Side chains at the interface of a minibinder and a WXG100 protein

A tryptophan in a loop between helices, part of the motif that names the WXG100 family, marked one end of the binding site. The target was a Streptomyces WXG100 family type VII secretion target, and the binder had 92 residues. All structures and binding outcomes here came from computation, and none was measured.

Target sequence: MAGDGMKGADTSQLRTLSKTFGHQHTNLHELITALNNATKTSPSYWKGPRADRFRDDWEELRPTLSKFVDSLERARKETNSAAEANDQING

Starting binder: MEEEEELTEEEREKLEKLAMILFILGRYGKEFYKKLDEEGKKPSKEDIAQMVSLIPYIKDVPTGKVTKEEIEEMAEEGLDFIKKFAKILKKA

This is the structural model for those sequences.
């Protein structure tokens, strides 16, 4: 609010945040994909009521995690756009 | 067949990998939940970025040979943390 003479630092922080969202979107997407694949193949080697309950719970949970991963990509775009809009050639 | 025989060595490695991935993701969810609890609100974009930056450093997963039951307990514990994380995401 007061003392906004350092806008360049704020824009740089937004760009850094955008890069963080993008990098972590990729990492989390890969983790969730690996877990889903491992879970889908697990019936061949992991059987019983504990295993069945785990697989059911994962299927219930998976869409929520996928939406979160998508929100990281949107956050990347939004913070990048905010940095571009905020940047008035202050460098 | 292998139904009563718990696991071959190869099958054990697959289950351990599944548990390891789940443990990593569970620790991510635990740290995210802890951050939200401290602030008592929806996560900001900055909060989310801070939490996900921990993923590369969540590599202190228990390794080594453990029983099938212990691997199952790790997987269930990890999933429990992820369930708590997902509840917070649904509220947000």
């Amino acid at each position: 609010m007061a003392g906004d003479g350092m806008k360049g630092a704020d824009t740089s922080q937004l760009r850094t945040l955008s890069k963080t969202f993008g990098h972590q979107h990729t990492n989390l997407h890969e983790l969730i994909t690996a877990l889903n694949n491992a879970t889908k193949t697990s019936p061949s080697y992991w059987k019983g009521p504990r295993a069945d309950r785990f697989r059911d719970d994962w299927e219930e949970l998976r869409p929520t995690l996928s939406k979160f991963v998508d929100s990281l990509e949107r956050a990347r775009k939004e913070t990048n756009s905010a940095a571009e809009a905020n940047d008035q050639i202050n460098g | 067949m292998e139904e009563e025989e718990e696991l071959t060595e190869e099958e054990r490695e697959k289950l351990e990998k599944l548990a390891m991935i789940l443990f990593i993701l569970g620790r991510y969810g635990k740290e995210f939940y802890k951050k939200l609890d401290e602030e008592g609100k929806k996560p900001s974009k900055e909060d989310i970025a801070q939490m996900v930056s921990l993923i590369p450093y969540i590599k202190d997963v228990p390794t080594g040979k453990v029983t099938k039951e212990e691997i199952e307990e790790m997987a269930e514990e990890g999933l429990d943390f992820i369930k708590k994380f997902a509840k917070i995401l649904k509220k947000a």

Each mutant was made from the incumbent, the best design so far, and compared with it. Replacements were always in the binder, and the residues they touched were the target's. They came in pairs, so the reasons offered are inferences.

Leu79Met + Ile82Leu altered the binder's third helix, where Leu79 had rested on Phe54, and Ile82 on Leu61 and Leu65. The mutant showed improved predicted binding and became the incumbent. Met79 reached Phe54, Asp57 and Trp58, while Leu82 shifted to Trp58. A long, flexible methionine may have suited this aromatic surface, though either replacement could have brought the gain.

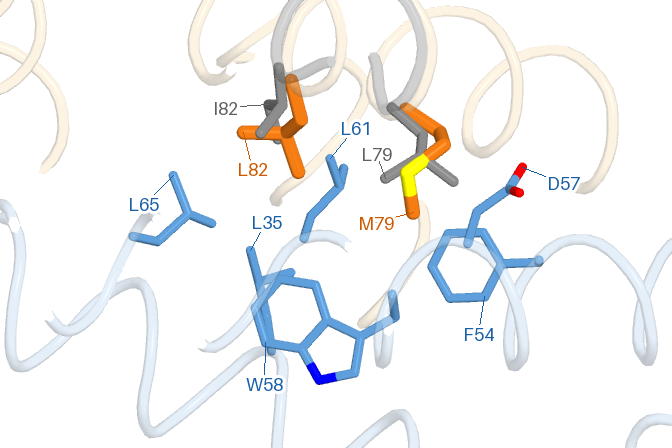
Leu79Met + Ile82Leu near target Phe54, Trp58 and Leu61, with old side chains gray, new ones orange and target residues blue. Only one of the repeated predictions is pictured each time, with dashes for its possible hydrogen bonds; the text follows the consensus of the predictions, so the two can differ.

Leu15Arg + Leu89Ile was built next. Leu15 had touched Tyr45 and Trp46, and Leu89 had touched Thr64 and Phe68. This was predicted to be a much stronger binder, and both replacements were carried forward. Arg15 kept Tyr45, Ile89 added Leu65, and binder Lys68 gained a hydrogen bond to the backbone of target Lys47. Isoleucine's branching may have fitted the hydrophobic patch more closely.

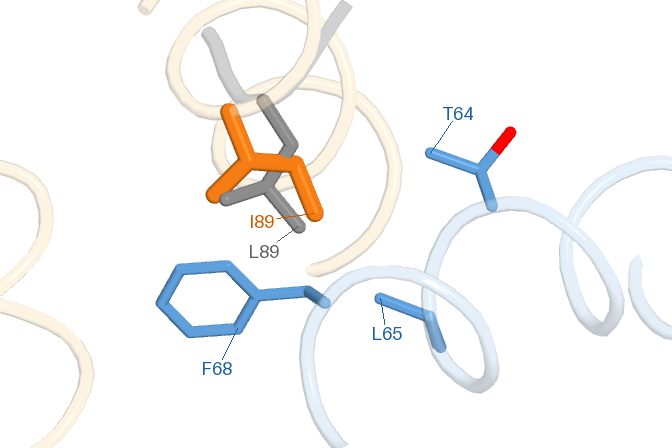
Leu89Ile beside target Thr64, Leu65 and Phe68.

Leu25Ile + Ala49Asp changed a leucine that grazed Leu31 and Leu35 and an alanine that lay against Gln24. In the prediction it performed worse than the incumbent. Ile25 settled on Leu31, but Asp49 held no lasting contact. A carboxylate may have been awkward where a methyl group had fitted.

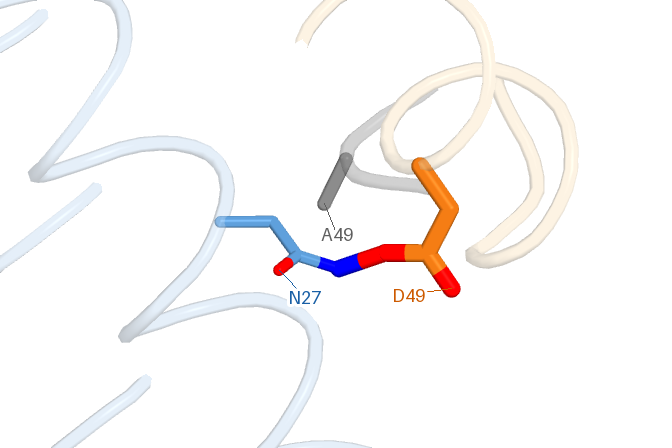
Ala49Asp near target Asn27, with the old binder laid onto the new pose.

Leu18Val + Glu76Val involved Leu18, which touched Ala38 and Trp46, and Glu76, which formed a salt bridge with Arg50. Once these replacements were made, the modelled interaction was severely undermined. Val18 no longer reached Trp46, and Val76 could not pair with Arg50. Both losses probably mattered.

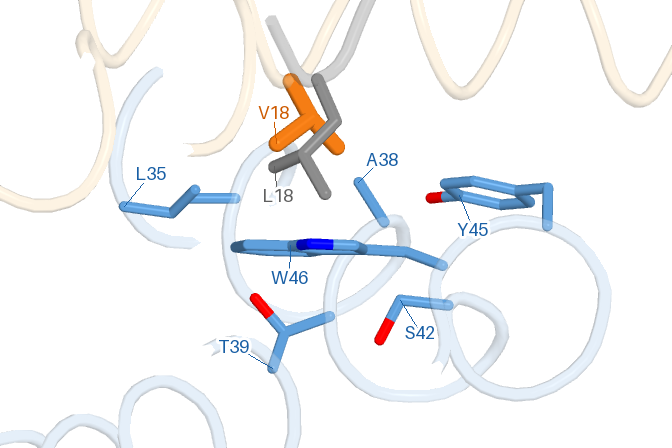
Leu18Val near target Ala38, Tyr45 and Trp46.

Leu82Gln + Ile89Leu replaced the residue on Trp58 and the one spanning Thr64, Leu65 and Phe68. The mutant showed greatly reduced predicted binding. It could not be placed reliably on the target, leaving no contacts to interpret. Earlier designs had tolerated Leu89, so suspicion fell mainly on the polar glutamine in a hydrophobic position.

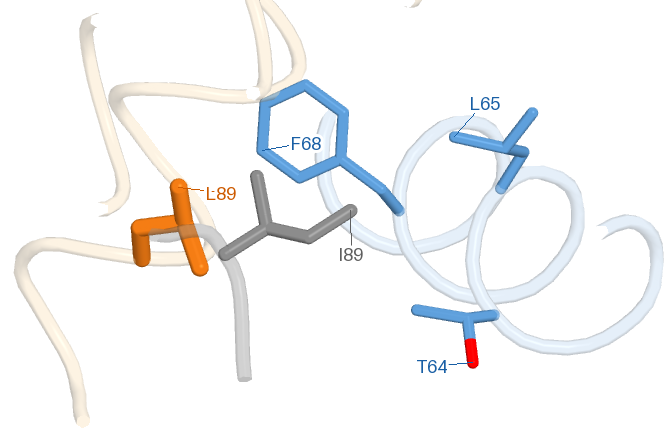
Ile89Leu near target Thr64, Leu65 and Phe68, with the mutant laid onto the earlier design's pose.

Glu76Trp + Met79Trp took the partner of Arg50 and the methionine then covering Phe54, Asp57, Trp58 and Leu61. It was computed to be a far weaker binder. Trp76 leaned on Arg50 without a salt bridge. Trp79 hydrogen-bonded to Asp57 but missed Trp58 and Leu61, and binder Ala75 left Phe54. The rigid rings seemingly disturbed the fit.

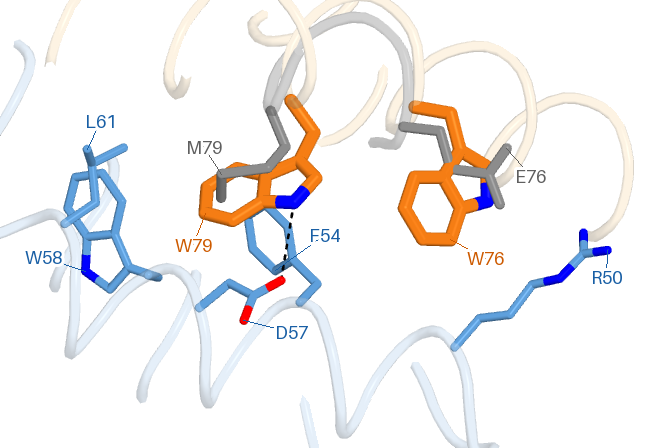
Glu76Trp + Met79Trp near target Arg50, Phe54, Asp57 and Trp58.

Glu72Leu + Phe85Tyr followed. Glu72 had made a hydrogen bond to Trp46 and a salt bridge with Arg50, and Phe85 had lain on Leu65 and Phe68. The mutant was predicted to perform much worse than the incumbent. Both new side chains kept their neighbours, but leucine could make neither polar bond, and binder Lys68 lost its backbone hydrogen bond. Packing apparently could not substitute for the carboxylate, though the tyrosine hydroxyl may also have hurt.

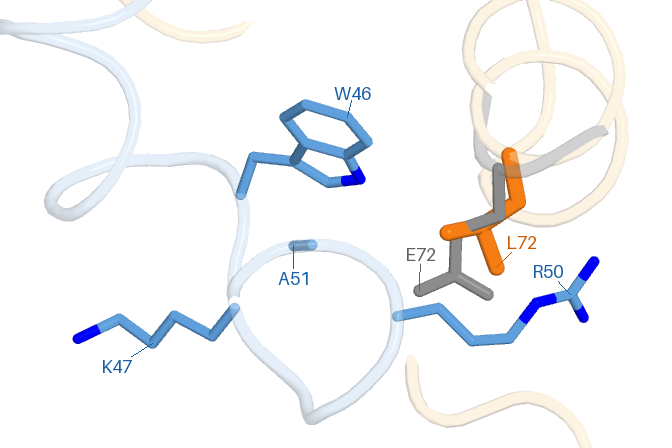
Glu72Leu beside target Trp46 and Arg50.

Glu72Gly + Ile89Arg changed the same glutamate and the isoleucine on Thr64, Leu65 and Phe68. With these in place, the predicted interaction was sharply weakened. Gly72 only brushed Trp46 and Arg50, and Arg89 only brushed Thr64 and Phe68. Glycine offered no side chain, and arginine probably suited the hydrophobic patch poorly.

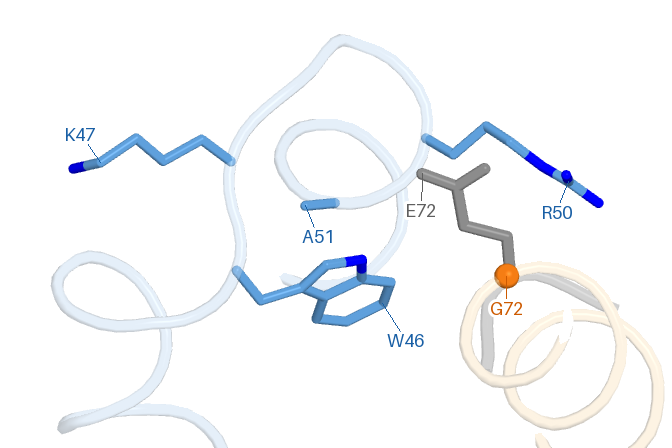
Glu72Gly beside target Trp46 and Arg50.

Leu7Phe + Leu82Val replaced leucines that touched Tyr45 and Trp58, respectively. The mutant showed reduced binding in the model. Phe7 stayed on Tyr45, while Val82 touched Leu61 instead of Trp58. Like the original isoleucine, valine branches close to the backbone, a shape that may have kept it from the tryptophan.

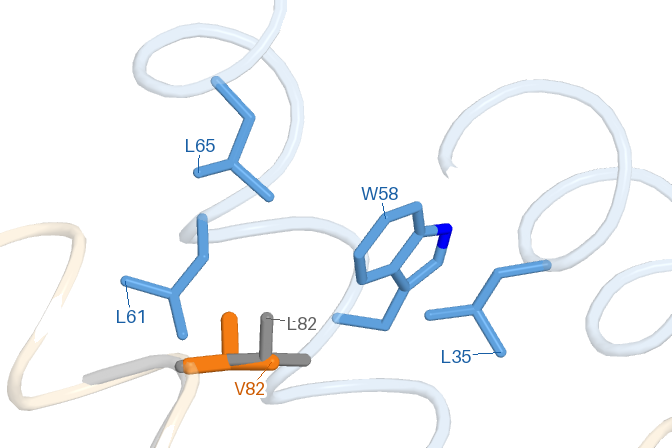
Leu82Val near target Trp58, Leu61 and Leu65.

Ala75Leu + Ile89Leu changed the alanine against Trp46 and Phe54, along with the isoleucine on Thr64, Leu65 and Phe68. It was predicted to be the weaker binder. Leu75 kept both aromatic partners, but binder Leu18 lost Trp46, perhaps through crowding. Leu89 retained only Phe68, consistent with isoleucine being the better shape there.

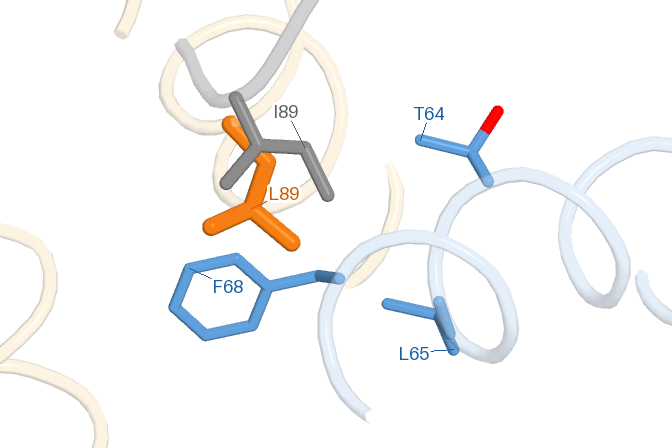
Ile89Leu beside target Thr64, Leu65 and Phe68.

Val52Leu + Glu72Asp altered a valine on Leu28 and the glutamate bonded to Trp46 and Arg50. In the prediction it performed better than the incumbent and took its place. Leu52 moved to Gln24. Asp72 kept the hydrogen bond to Trp46 and touched Arg50 without a salt bridge, suggesting that the hydrogen bond was the more important of the two. Binder Lys68 gained Trp46, and binder Lys45 gained Phe21 and Leu72, so the benefit may have come from a closer overall fit.

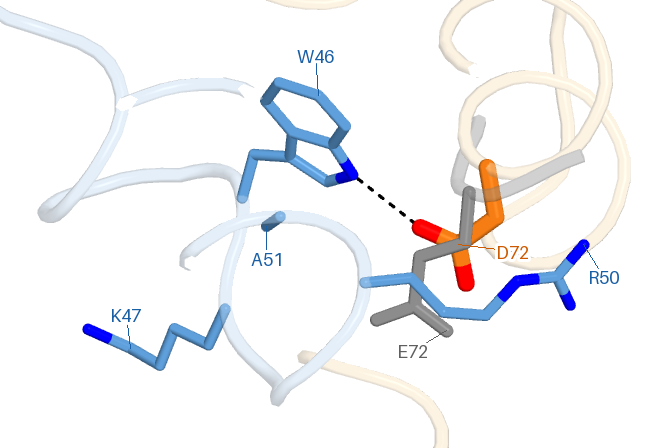
Glu72Asp beside target Trp46 and Arg50.

Ile21Trp + Met79Val replaced the isoleucine on Ala34 and Leu35 and the methionine on Phe54, Asp57, Trp58 and Leu61. Once the pair was introduced, the computed interaction was undermined. Trp21 added Leu31, and new hydrogen bonds appeared elsewhere, but Val79 fell short of Trp58 and Leu61. The binder's second helix also lost contacts, and these losses evidently outweighed the gains.

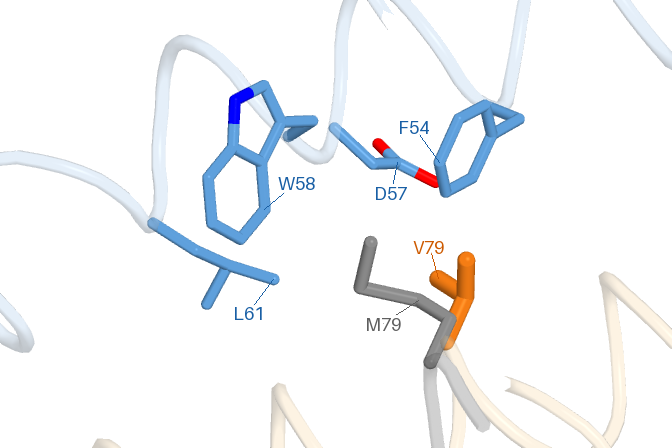
Met79Val near target Phe54, Asp57, Trp58 and Leu61.

Leu22Tyr + Tyr57Phe changed a leucine on Phe54 and a loop tyrosine with no regular target partner. The mutant showed essentially unchanged predicted binding, so the incumbent stayed. Tyr22 added Leu35 and a hydrogen bond to Thr39, while Phe57 remained unengaged. Binder Ile21 lost Ala34 and Leu35, which may have cancelled the gain.

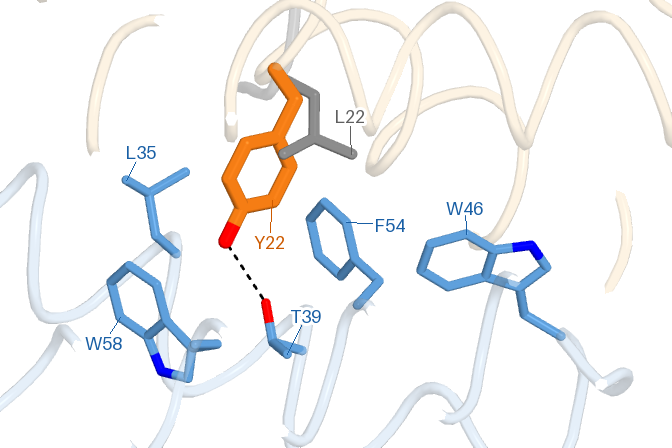
Leu22Tyr near target Leu35, Thr39 and Phe54.

Ile58Tyr + Met79Asn paired a loop residue lacking stable target contact with the methionine on Phe54, Asp57, Trp58 and Leu61. It was modelled as a much weaker binder. No dependable arrangement of the complex emerged. A short, polar asparagine was probably ill suited to that largely hydrophobic surface, although the loop replacement could have affected the binder's fold.

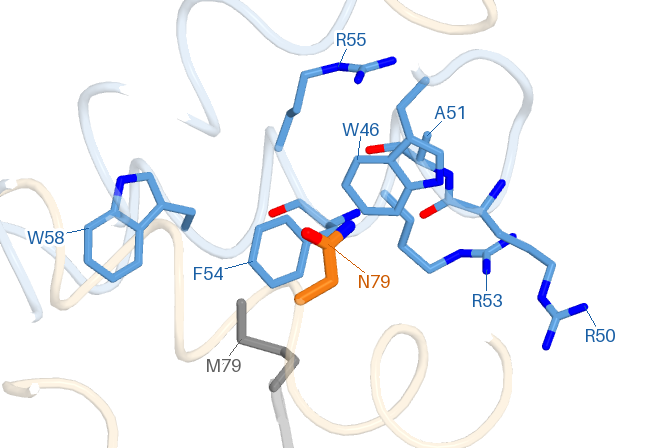
Met79Asn near target Phe54 and Trp58, with the mutant laid onto the earlier design's pose.

Lys59His + Met79Tyr combined another unengaged loop residue with the same methionine. The mutant was predicted to perform far worse than the incumbent. His59 found no partner, Tyr79 missed Trp58 and Leu61, and binder Lys68 lost its hold on Trp46 and Lys47. Like tryptophan, tyrosine seemed unable to follow methionine's path across the surface.

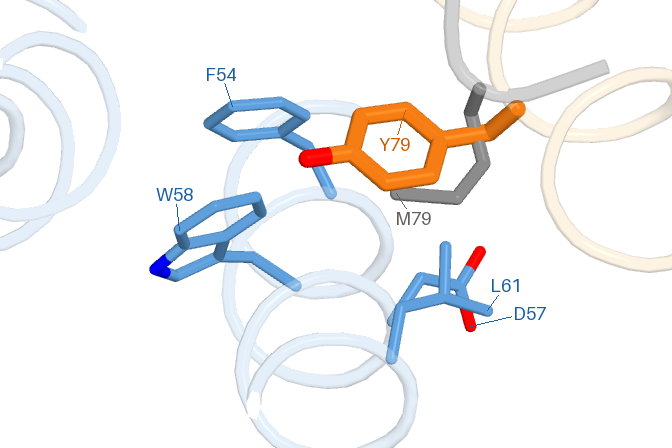
Met79Tyr near target Phe54, Asp57, Trp58 and Leu61.

Glu5Ala + Leu18Tyr changed a glutamate with no persistent contact and the leucine on Ala38, Tyr45 and Trp46. After these replacements, the predicted interaction was weakened. Ala5 remained unengaged, while Tyr18 kept leucine's partners, added Ser42 and hydrogen-bonded to Thr39. Binder Ile21 lost Ala34, but the contacts did not clearly explain the decline.

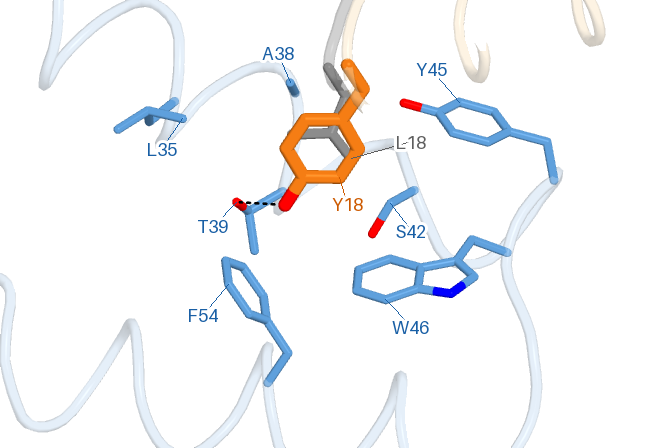
Leu18Tyr near target Ala38, Thr39, Ser42, Tyr45 and Trp46.

The best design overall carried Leu15Arg + Val52Leu + Glu72Asp + Leu79Met + Ile82Leu + Leu89Ile. It was predicted to bind far better than the starting binder, with a confidently modelled interface.

Final binder: MEEEEELTEEEREKREKLAMILFILGRYGKEFYKKLDEEGKKPSKEDIAQMLSLIPYIKDVPTGKVTKEEIDEMAEEGMDFLKKFAKIIKKA

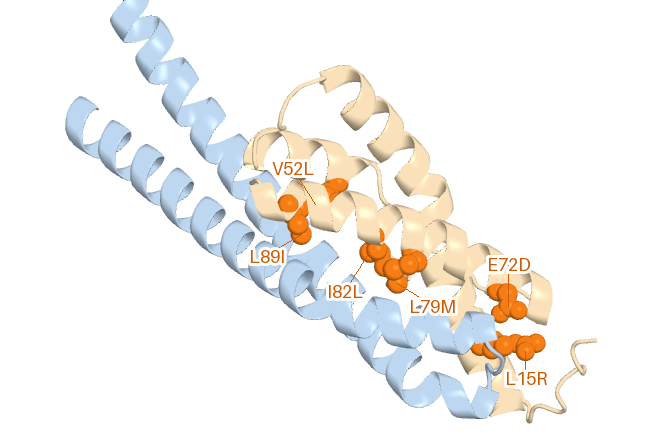
The whole final complex, with the target pale blue, the binder pale orange and side chains that differ from the start shown as orange spheres.

The predictions favored hydrophobic side chains of the proper shape along the target's helices. These were a flexible methionine at binder position 79 across Phe54, Trp58 and Leu61, leucine at 82 against Trp58, and isoleucine at 89 on Thr64, Leu65 and Phe68. Around target Trp46 and Arg50, they favored leucine at binder position 18, a small alanine at 75, a hydrogen-bond acceptor such as aspartate at 72, and glutamate at 76 for the salt bridge.

With the caution that no replacement was tested alone, the predictions argued against polar or charged residues at 79, 82 and 89, aromatic rings at 79, valine at 18, 79 or 82, and loss of either carboxylate near Arg50. Larger side chains that added contacts locally tended to cost contacts elsewhere, so the models favored fit over bulk.